# Designing a minibinder against Methanolobus acylphosphatase

Target sequence: MQDVNTNAEAHASATILVSGRVQGVYFRKFTVDNATELGLTGFAKNLPDGRVEVVAEGKRADIEKLLGLLGEGPSHAAVKDLDVNWSSYSGKFTDFRIHR

Starting binder sequence: SAEELLAIFTEEEYRKFPRLIRLLRRVYRILRRRVKDPEDVRNFFEDAVQGARNQVRQGYSEEEIMEIVKLDLEEFLKIEEKAQ

The two are predicted to dock like this:
Amino acid sequence: MQDVNTNAEAHASATILVSGRVQGVYFRKFTVDNATELGLTGFAKNLPDGRVEVVAEGKRADIEKLLGLLGEGPSHAAVKDLDVNWSSYSGKFTDFRIHR
Amino acid sequence: SAEELLAIFTEEEYRKFPRLIRLLRRVYRILRRRVKDPEDVRNFFEDAVQGARNQVRQGYSEEEIMEIVKLDLEEFLKIEEKAQ
Repeated sequence: MQDVNTNAEAHASATILVSGRVQGVYFRKFTVDNATELGLTGFAKNLPDGRVEVVAEGKRADIEKLLGLLGEGPSHAAVKDLDVNWSSYSGKFTDFRIHR
Repeated sequence: SAEELLAIFTEEEYRKFPRLIRLLRRVYRILRRRVKDPEDVRNFFEDAVQGARNQVRQGYSEEEIMEIVKLDLEEFLKIEEKAQ
């Protein structure tokens, strides 16, 4: 299903749930800066359960680059897991920002 | 305000983690003095408070949480000063 639409230049959407010590370690800003550099739109939001929710839209290849960066995290983060759910590009975001 | 964001902690947590609460208040004052954009102040402080609360719930010691807060602030201030 998603594999047949994995063209690197195709536009896609991903909802990524990041687990670990990822709040209070500059993770949202790290995400916004890297995603913006990659030309992606969407947001990063701290969830009440301690995870960070990242929604990223743009070229599939660029979202995959972001996933690599999120897996490393900023220097004081301890990322334990990335739960990635791919979906169709919506086009509803105009920039990449911190969501409150 | 700092106190609005700090209200995320319960009364019991305030009593158990008094040094952490004092540190977070000091962090806010430092941010207000040294960071030009109020949006950046609020985004950083909100993240720090939410992270600290989560770390309390995950069983980190007060000392561990305070160290994370201090390191995070130091890194942020380096970035802010470089951008000026």

All structures and effects on binding described here are computed predictions, and they may be mistaken.

## Around the target's G24 loop and R21

Trial 1. What happens when the binder takes D47N and D72A?

Prediction: The variant underperforms the parent (the best design so far) by a wide margin in silico, with no reliable pose. In the parent, D47 on helix 4 hydrogen-bonds to the backbone of target G24 and Y26 and to target N46, while D72 on helix 5 rests against target V25. A carboxylate suits a loop's backbone NH groups, so a neutral amide may fit less well, though D72A could also contribute.

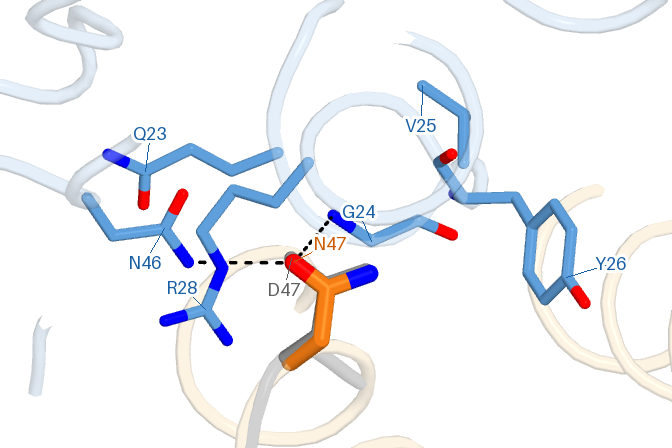
Binder change D47N beside target Q23 to Y26, R28 and N46, with the old side chain gray, the new one orange and target residues blue. These views use one predicted model apiece and draw its polar contacts as dashes; a bond that most other predictions lack is treated as absent in the text.

Trial 2. How does the binder fare with D47I and L71N?

Prediction: It greatly underperforms in silico and has no dependable placement. Isoleucine cannot make D47's side-chain hydrogen bonds, and asparagine puts a polar group where L71 lies against target H76. Either loss could matter.

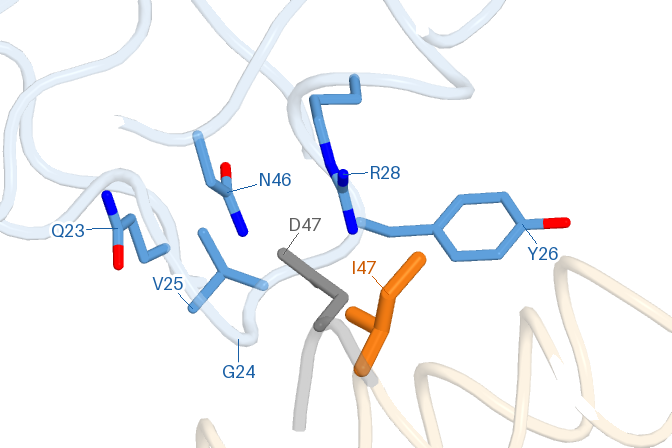
Binder change D47I with target G24, Y26 and N46.

Trial 3. What do R57M and Y60F do?

Prediction: Together they leave the binder badly underperforming in silico, its pose uncertain. Methionine gives up R57's hydrogen bond to the backbone of target P48. Phenylalanine keeps the ring that binder loop residue Y60 sets against target R21, but lacks the hydroxyl. These modest contacts do not readily explain so large a drop.

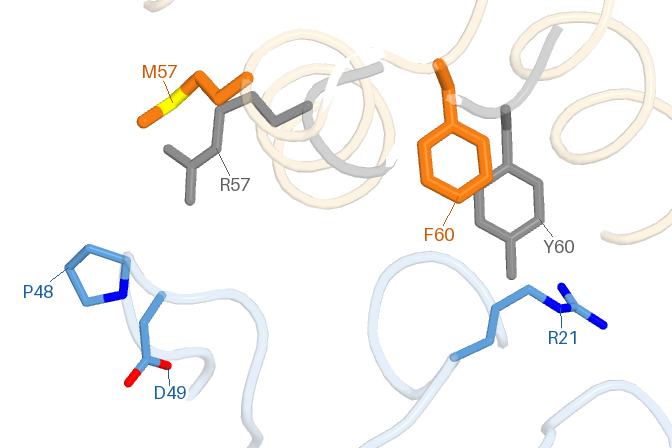
Binder changes R57M and Y60F with target R21, P48 and D49.

## Binder helix 2 and the edges of the interface

Trial 4. What follows from E13D and Y14R in the binder's helix 2?

Prediction: The variant roughly matches the parent in silico and is not kept. Neither position touches the target consistently, before or after. Elsewhere, binder Q55 loses its hydrogen bond to the backbone of target Q23, which suggests that this bond is dispensable.

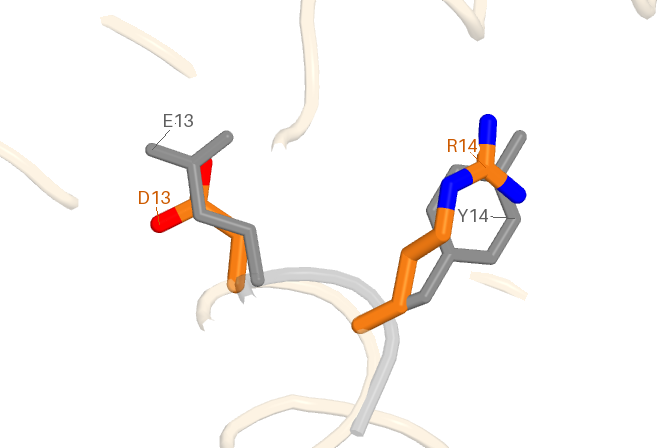
Binder changes E13D and Y14R, with no target residue near enough to draw.

Trial 5. How do Q50N and Y60I affect the binder?

Prediction: In silico it underperforms severely, and no trustworthy pose emerges. Binder Q50 hydrogen-bonds to target N46, and the shorter asparagine may meet it poorly. Isoleucine also removes the aromatic ring beside target R21. The effects cannot be separated.

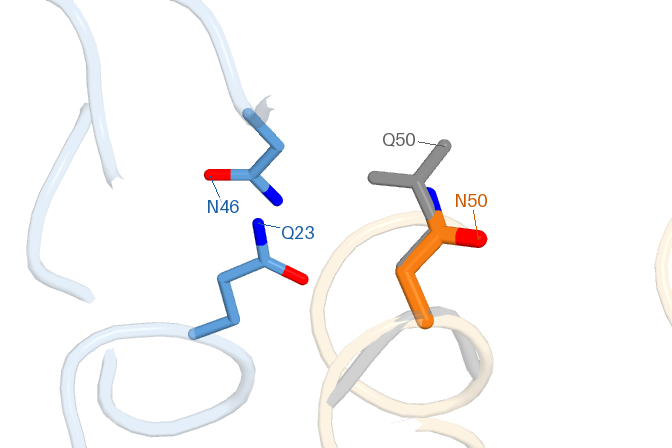
Binder change Q50N, laid onto the parent's pose, with target Q23 and N46.

Trial 6. What is the effect of R42K with Y60F?

Prediction: The pair greatly underperforms in silico, leaving the complex ill defined. Binder R42 lies against target R100 despite their like charges, and lysine keeps that repulsion. Y60F also appears in trial 3, which casts suspicion on losing the hydroxyl, although the known contacts do not show why.

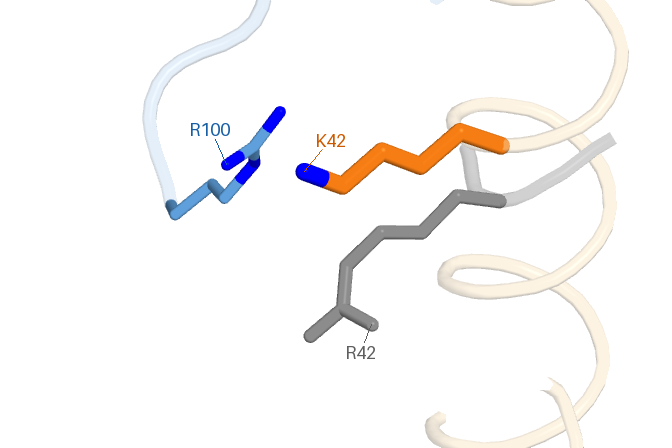
Binder change R42K with target R100.

Trial 7. What if the binder carries Q55N and L71S?

Prediction: It heavily underperforms the parent in silico, without a credible pose. Shortening Q55 may break its bond to target Q23, but trial 4 loses that bond harmlessly. The likelier cause is the small, polar serine replacing L71 against target H76.

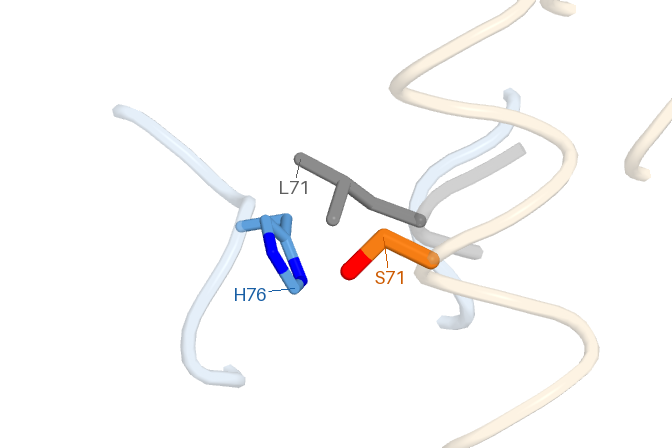
Binder change L71S with target H76.

## Target residues G24 to Y26

Trial 8. Where do D47T and I68F leave the binder?

Prediction: They leave it underperforming by far in silico, with no settled position on the target. Threonine can hydrogen-bond but lacks D47's charge and reach toward the G24 loop. Phenylalanine may also crowd the place where I68 meets target R21.

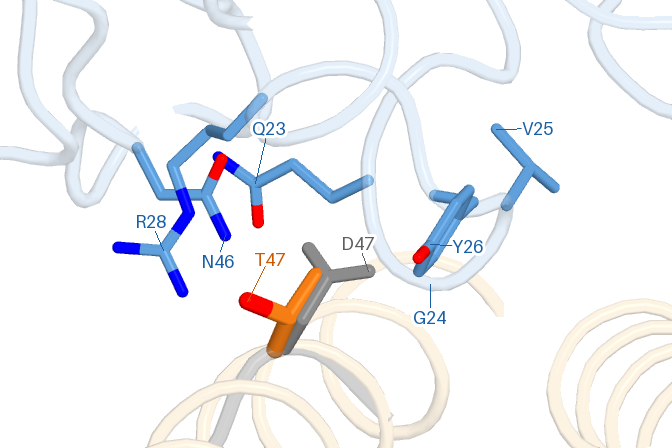
Binder change D47T, laid onto the parent's pose, with target G24, Y26 and N46.

Trial 9. What comes of D47L and F76Y?

Prediction: This variant sharply underperforms in silico, and its pose is unreliable. Leucine resembles aspartate in shape but offers the loop no side-chain hydrogen bonds. Tyrosine adds a hydroxyl to the ring that binder F76 holds against target Y26, a milder change whose share is unknown.

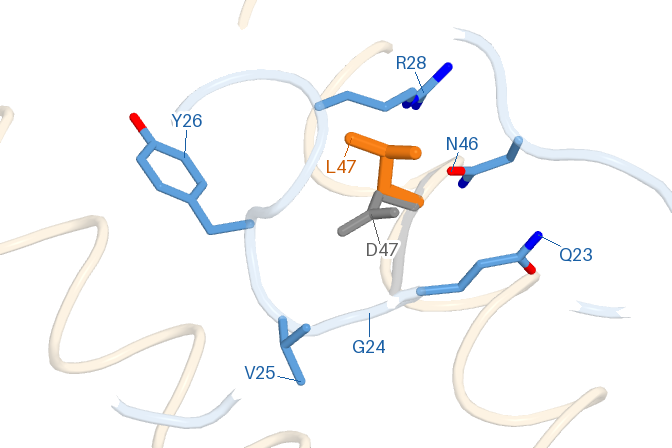
Binder change D47L, laid onto the parent's pose, with target G24, Y26 and N46.

## Target R100 and the neighboring surface

Trial 10. How does the binder respond to E39L and R57D?

Prediction: It underperforms drastically in silico and cannot be placed with confidence. Leucine cannot make E39's salt bridge to target R100, and aspartate cannot donate R57's hydrogen bond to the backbone of target P48. Either could be responsible.

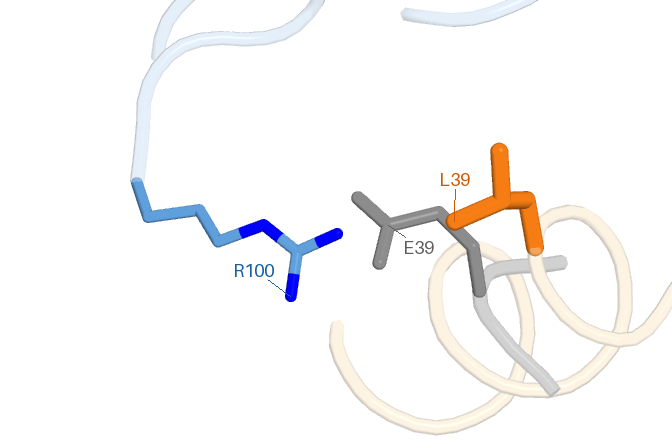
Binder change E39L with target R100.

Trial 11. What do R42E and Q58E do to the binder?

Prediction: The variant outperforms the parent in silico and becomes the new parent, carrying both changes forward. R42 presses a positive charge against target R100, whereas E42 only grazes it. Position 58 has no lasting target contact in either form. Relief of repulsion is therefore the most plausible reason, though neither change is tested alone.

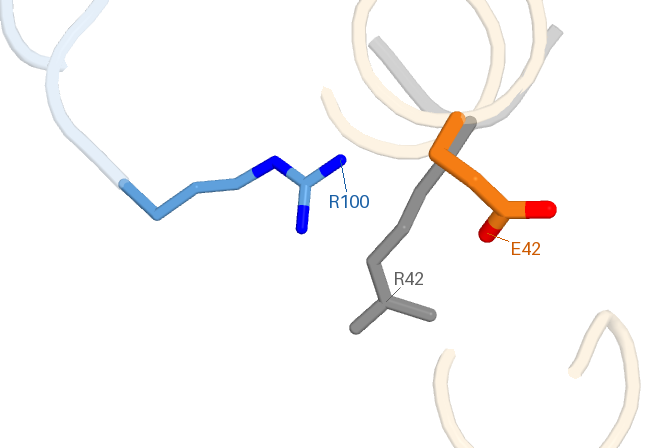
Binder change R42E with target R100.

Trial 12. How does the binder do with D47S and F76L?

Prediction: In silico it greatly underperforms, and the pose becomes uncertain. In this parent, D47 also bonds to the backbone of target V25, and a short, neutral serine probably cannot serve the whole loop. Leucine meanwhile removes the aromatic partner of target Y26.

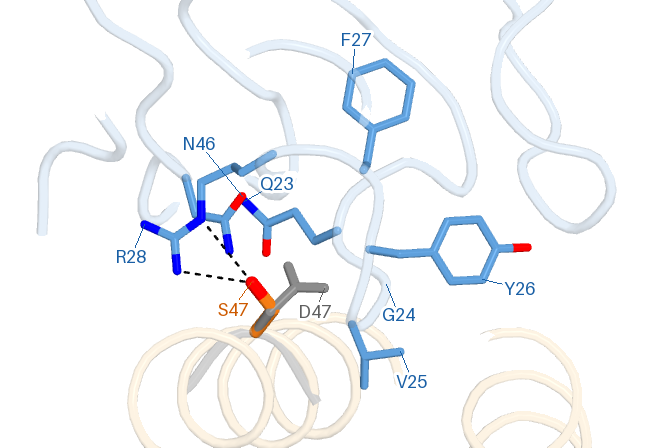
Binder change D47S with target Q23 to R28 and N46.

Trial 13. What happens with N43Q and G51L?

Prediction: The binder underperforms by a large margin in silico. N43 makes a backbone hydrogen bond to target R28, touches I98 and hydrogen-bonds to R100, but Q43 keeps only the I98 contact. G51 just brushes target Q23 and G24, while L51 reaches H76 in a shifted pose.

Binder D47 loses its bonds to target G24 and V25, instead forming a salt bridge with R28 and, along with binder A48, touching Y26. The added bulk may push helix 4 out of place, and the new contacts apparently do not compensate.

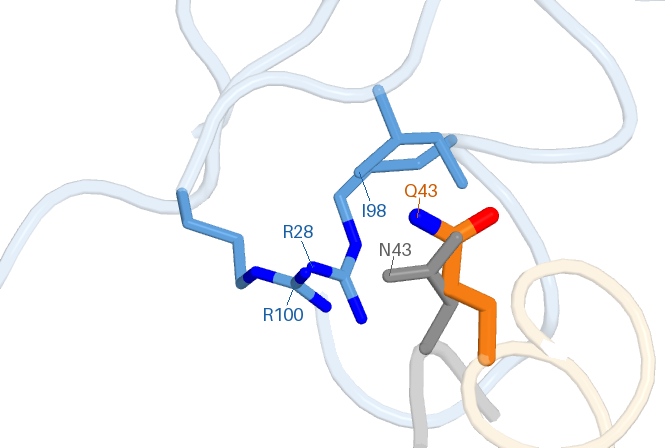
Binder change N43Q with target R28, I98 and R100.

Trial 14. What is the result of E42R and Q50M?

Prediction: The variant plainly underperforms in silico. R42 brings back the like charge beside target R100, and M50 touches target N46 without Q50's hydrogen bond. Binder E39 regains a salt bridge to R100, yet that is not enough. The result fits the repulsion inferred in trial 11, although Q50M may share the cost.

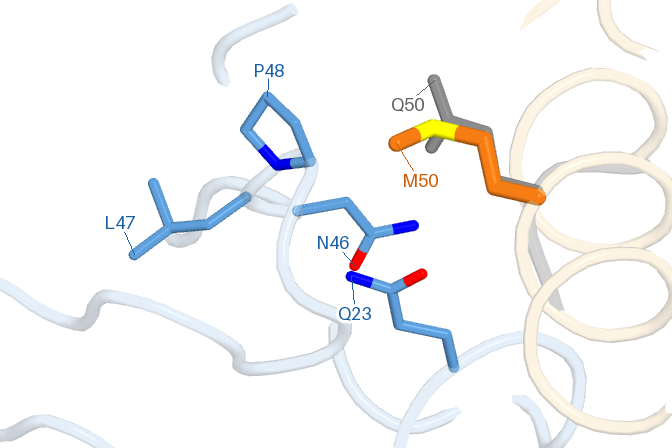
Binder change Q50M with target Q23, N46, L47 and P48.

Trial 15. How do D47N and R57K play out?

Prediction: The binder strongly underperforms in silico, with no convincing pose. R57 has no persistent target contact in this parent, and lysine preserves its charge. That points toward D47N, as in trial 1, and suggests that the G24 loop needs the carboxylate itself.

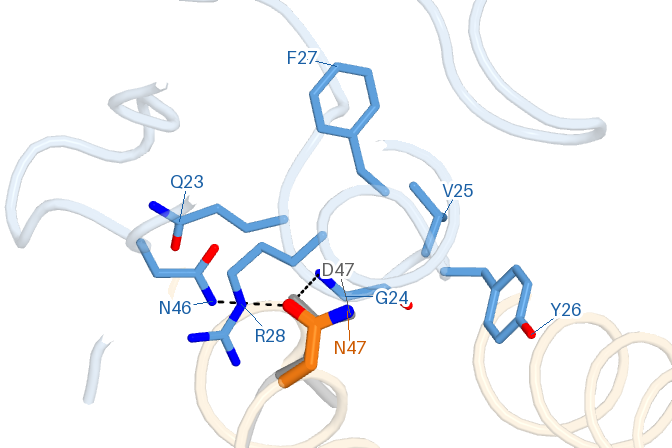
Binder change D47N with target Q23 to R28 and N46.

Trial 16. What follows from N43D and D72T?

Prediction: This pair outperforms the parent in silico, and both changes are carried forward. D43 keeps the backbone bond to target R28 and the contact with I98, while the hydrogen bond to R100 becomes a salt bridge. T72 still meets target V25 but drops the bond that D72 makes to the Y26 backbone in the parent.

Binder E39 also gains a salt bridge and a backbone hydrogen bond with R100, and binder N54 bonds to target Q23. Adding charge without bulk at 43 plausibly helps, but threonine's methyl group may also suit V25.

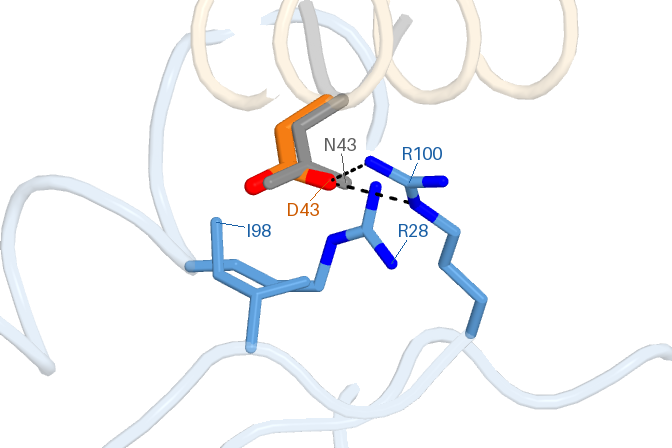
Binder change N43D with target R28, I98 and R100.

## Target N46, H76 and Y26

Trial 17. What do Q50S and E75D do?

Prediction: The variant is about level with the parent in silico and is not adopted. S50 keeps a hydrogen bond to target N46 and adds one to Q23. Binder position 75 switches its hydrogen bond from target S75 to H76, and binder E46 no longer lies against R100. These exchanges seem to balance.

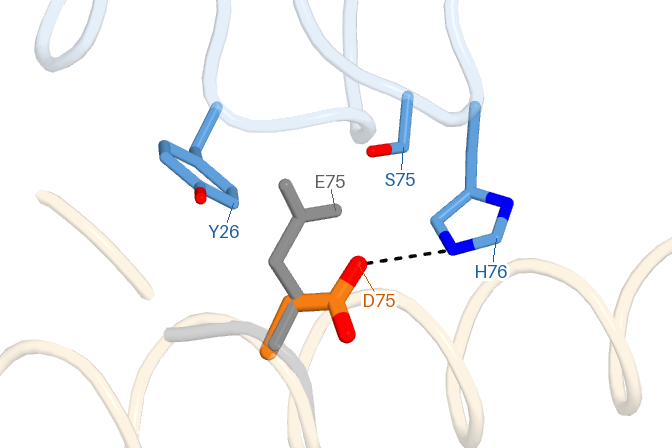
Binder change E75D with target Y26, S75 and H76.

Trial 18. How does Q50S fare alongside F76Q?

Prediction: The combination clearly underperforms in silico. S50 bonds as in trial 17 and E46 again leaves R100, so suspicion falls on F76Q. Glutamine still touches target Y26 but has no ring, and binder I79 loses its contact there. New contacts from binder F44 to target K29 and from D47 to Y26 do not make up the difference.

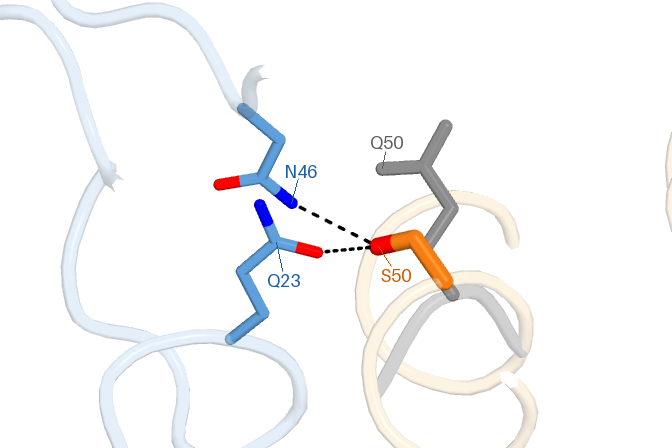
Binder change Q50S with target Q23 and N46.

Trial 19. What is the effect of E46P and F76W?

Prediction: In silico, the binder underperforms by a wide margin. P46 loses E46's salt bridge to target R28 and its contact with R100. Binder E39 loses its bonds to R100, and D47 its bond to V25. W76 stays against target Y26 and adds a hydrogen bond to it. Proline distorting helix 4 is the likelier cause, though tryptophan is not tested alone.

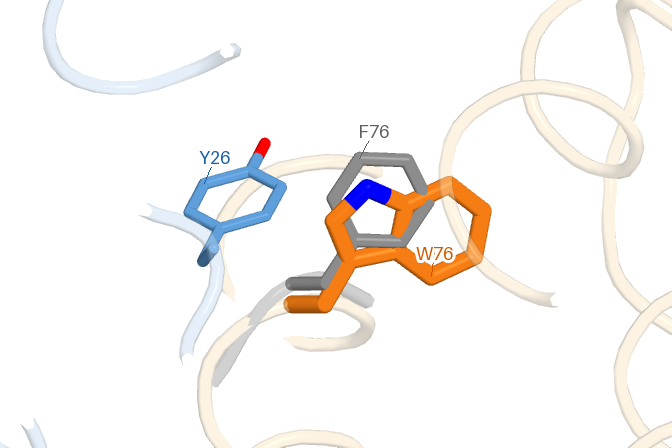
Binder change F76W with target Y26.

## What the target wants from a binder

The best design is the one from trial 16, which carries R42E, N43D, Q58E and D72T. It far outperforms the starting binder in silico, and its interface is predicted with confidence.

Final binder sequence: SAEELLAIFTEEEYRKFPRLIRLLRRVYRILRRRVKDPEDVEDFFEDAVQGARNQVREGYSEEEIMEIVKLTLEEFLKIEEKAQ

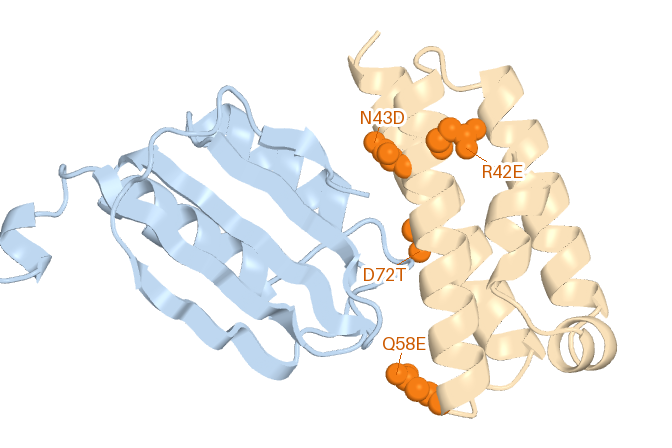
The whole final complex, with the target pale blue, the binder pale orange and side chains that differ from the start as orange spheres.

The predictions favor an acidic face on binder helix 4. D47 engages the backbone of target G24, V25 and Y26, as well as N46, and every variant replacing it loses a reliable pose, though each carries a second change. E39 and D43 pair with target R100, and E46 with R28. Beside them, glutamate at 42 is favored over a positive charge. Position 50 appears to suit a hydrogen-bonding partner for target N46, either glutamine or serine, while N54 meets Q23.

On helix 5, the predictions favor mostly nonpolar contacts: I68 against target R21, L71 against H76, T72 against V25, and an aromatic F76 with I79 against Y26. Position 75 accepts either acidic residue, and Y60 in the binder's loop seems worth keeping.

On the evidence of these paired changes, the predictions argue against a neutral residue at 47, positive charge near target R100, added bulk at 43 and 51, small polar residues at 71, loss of the ring at 76, and proline within helix 4.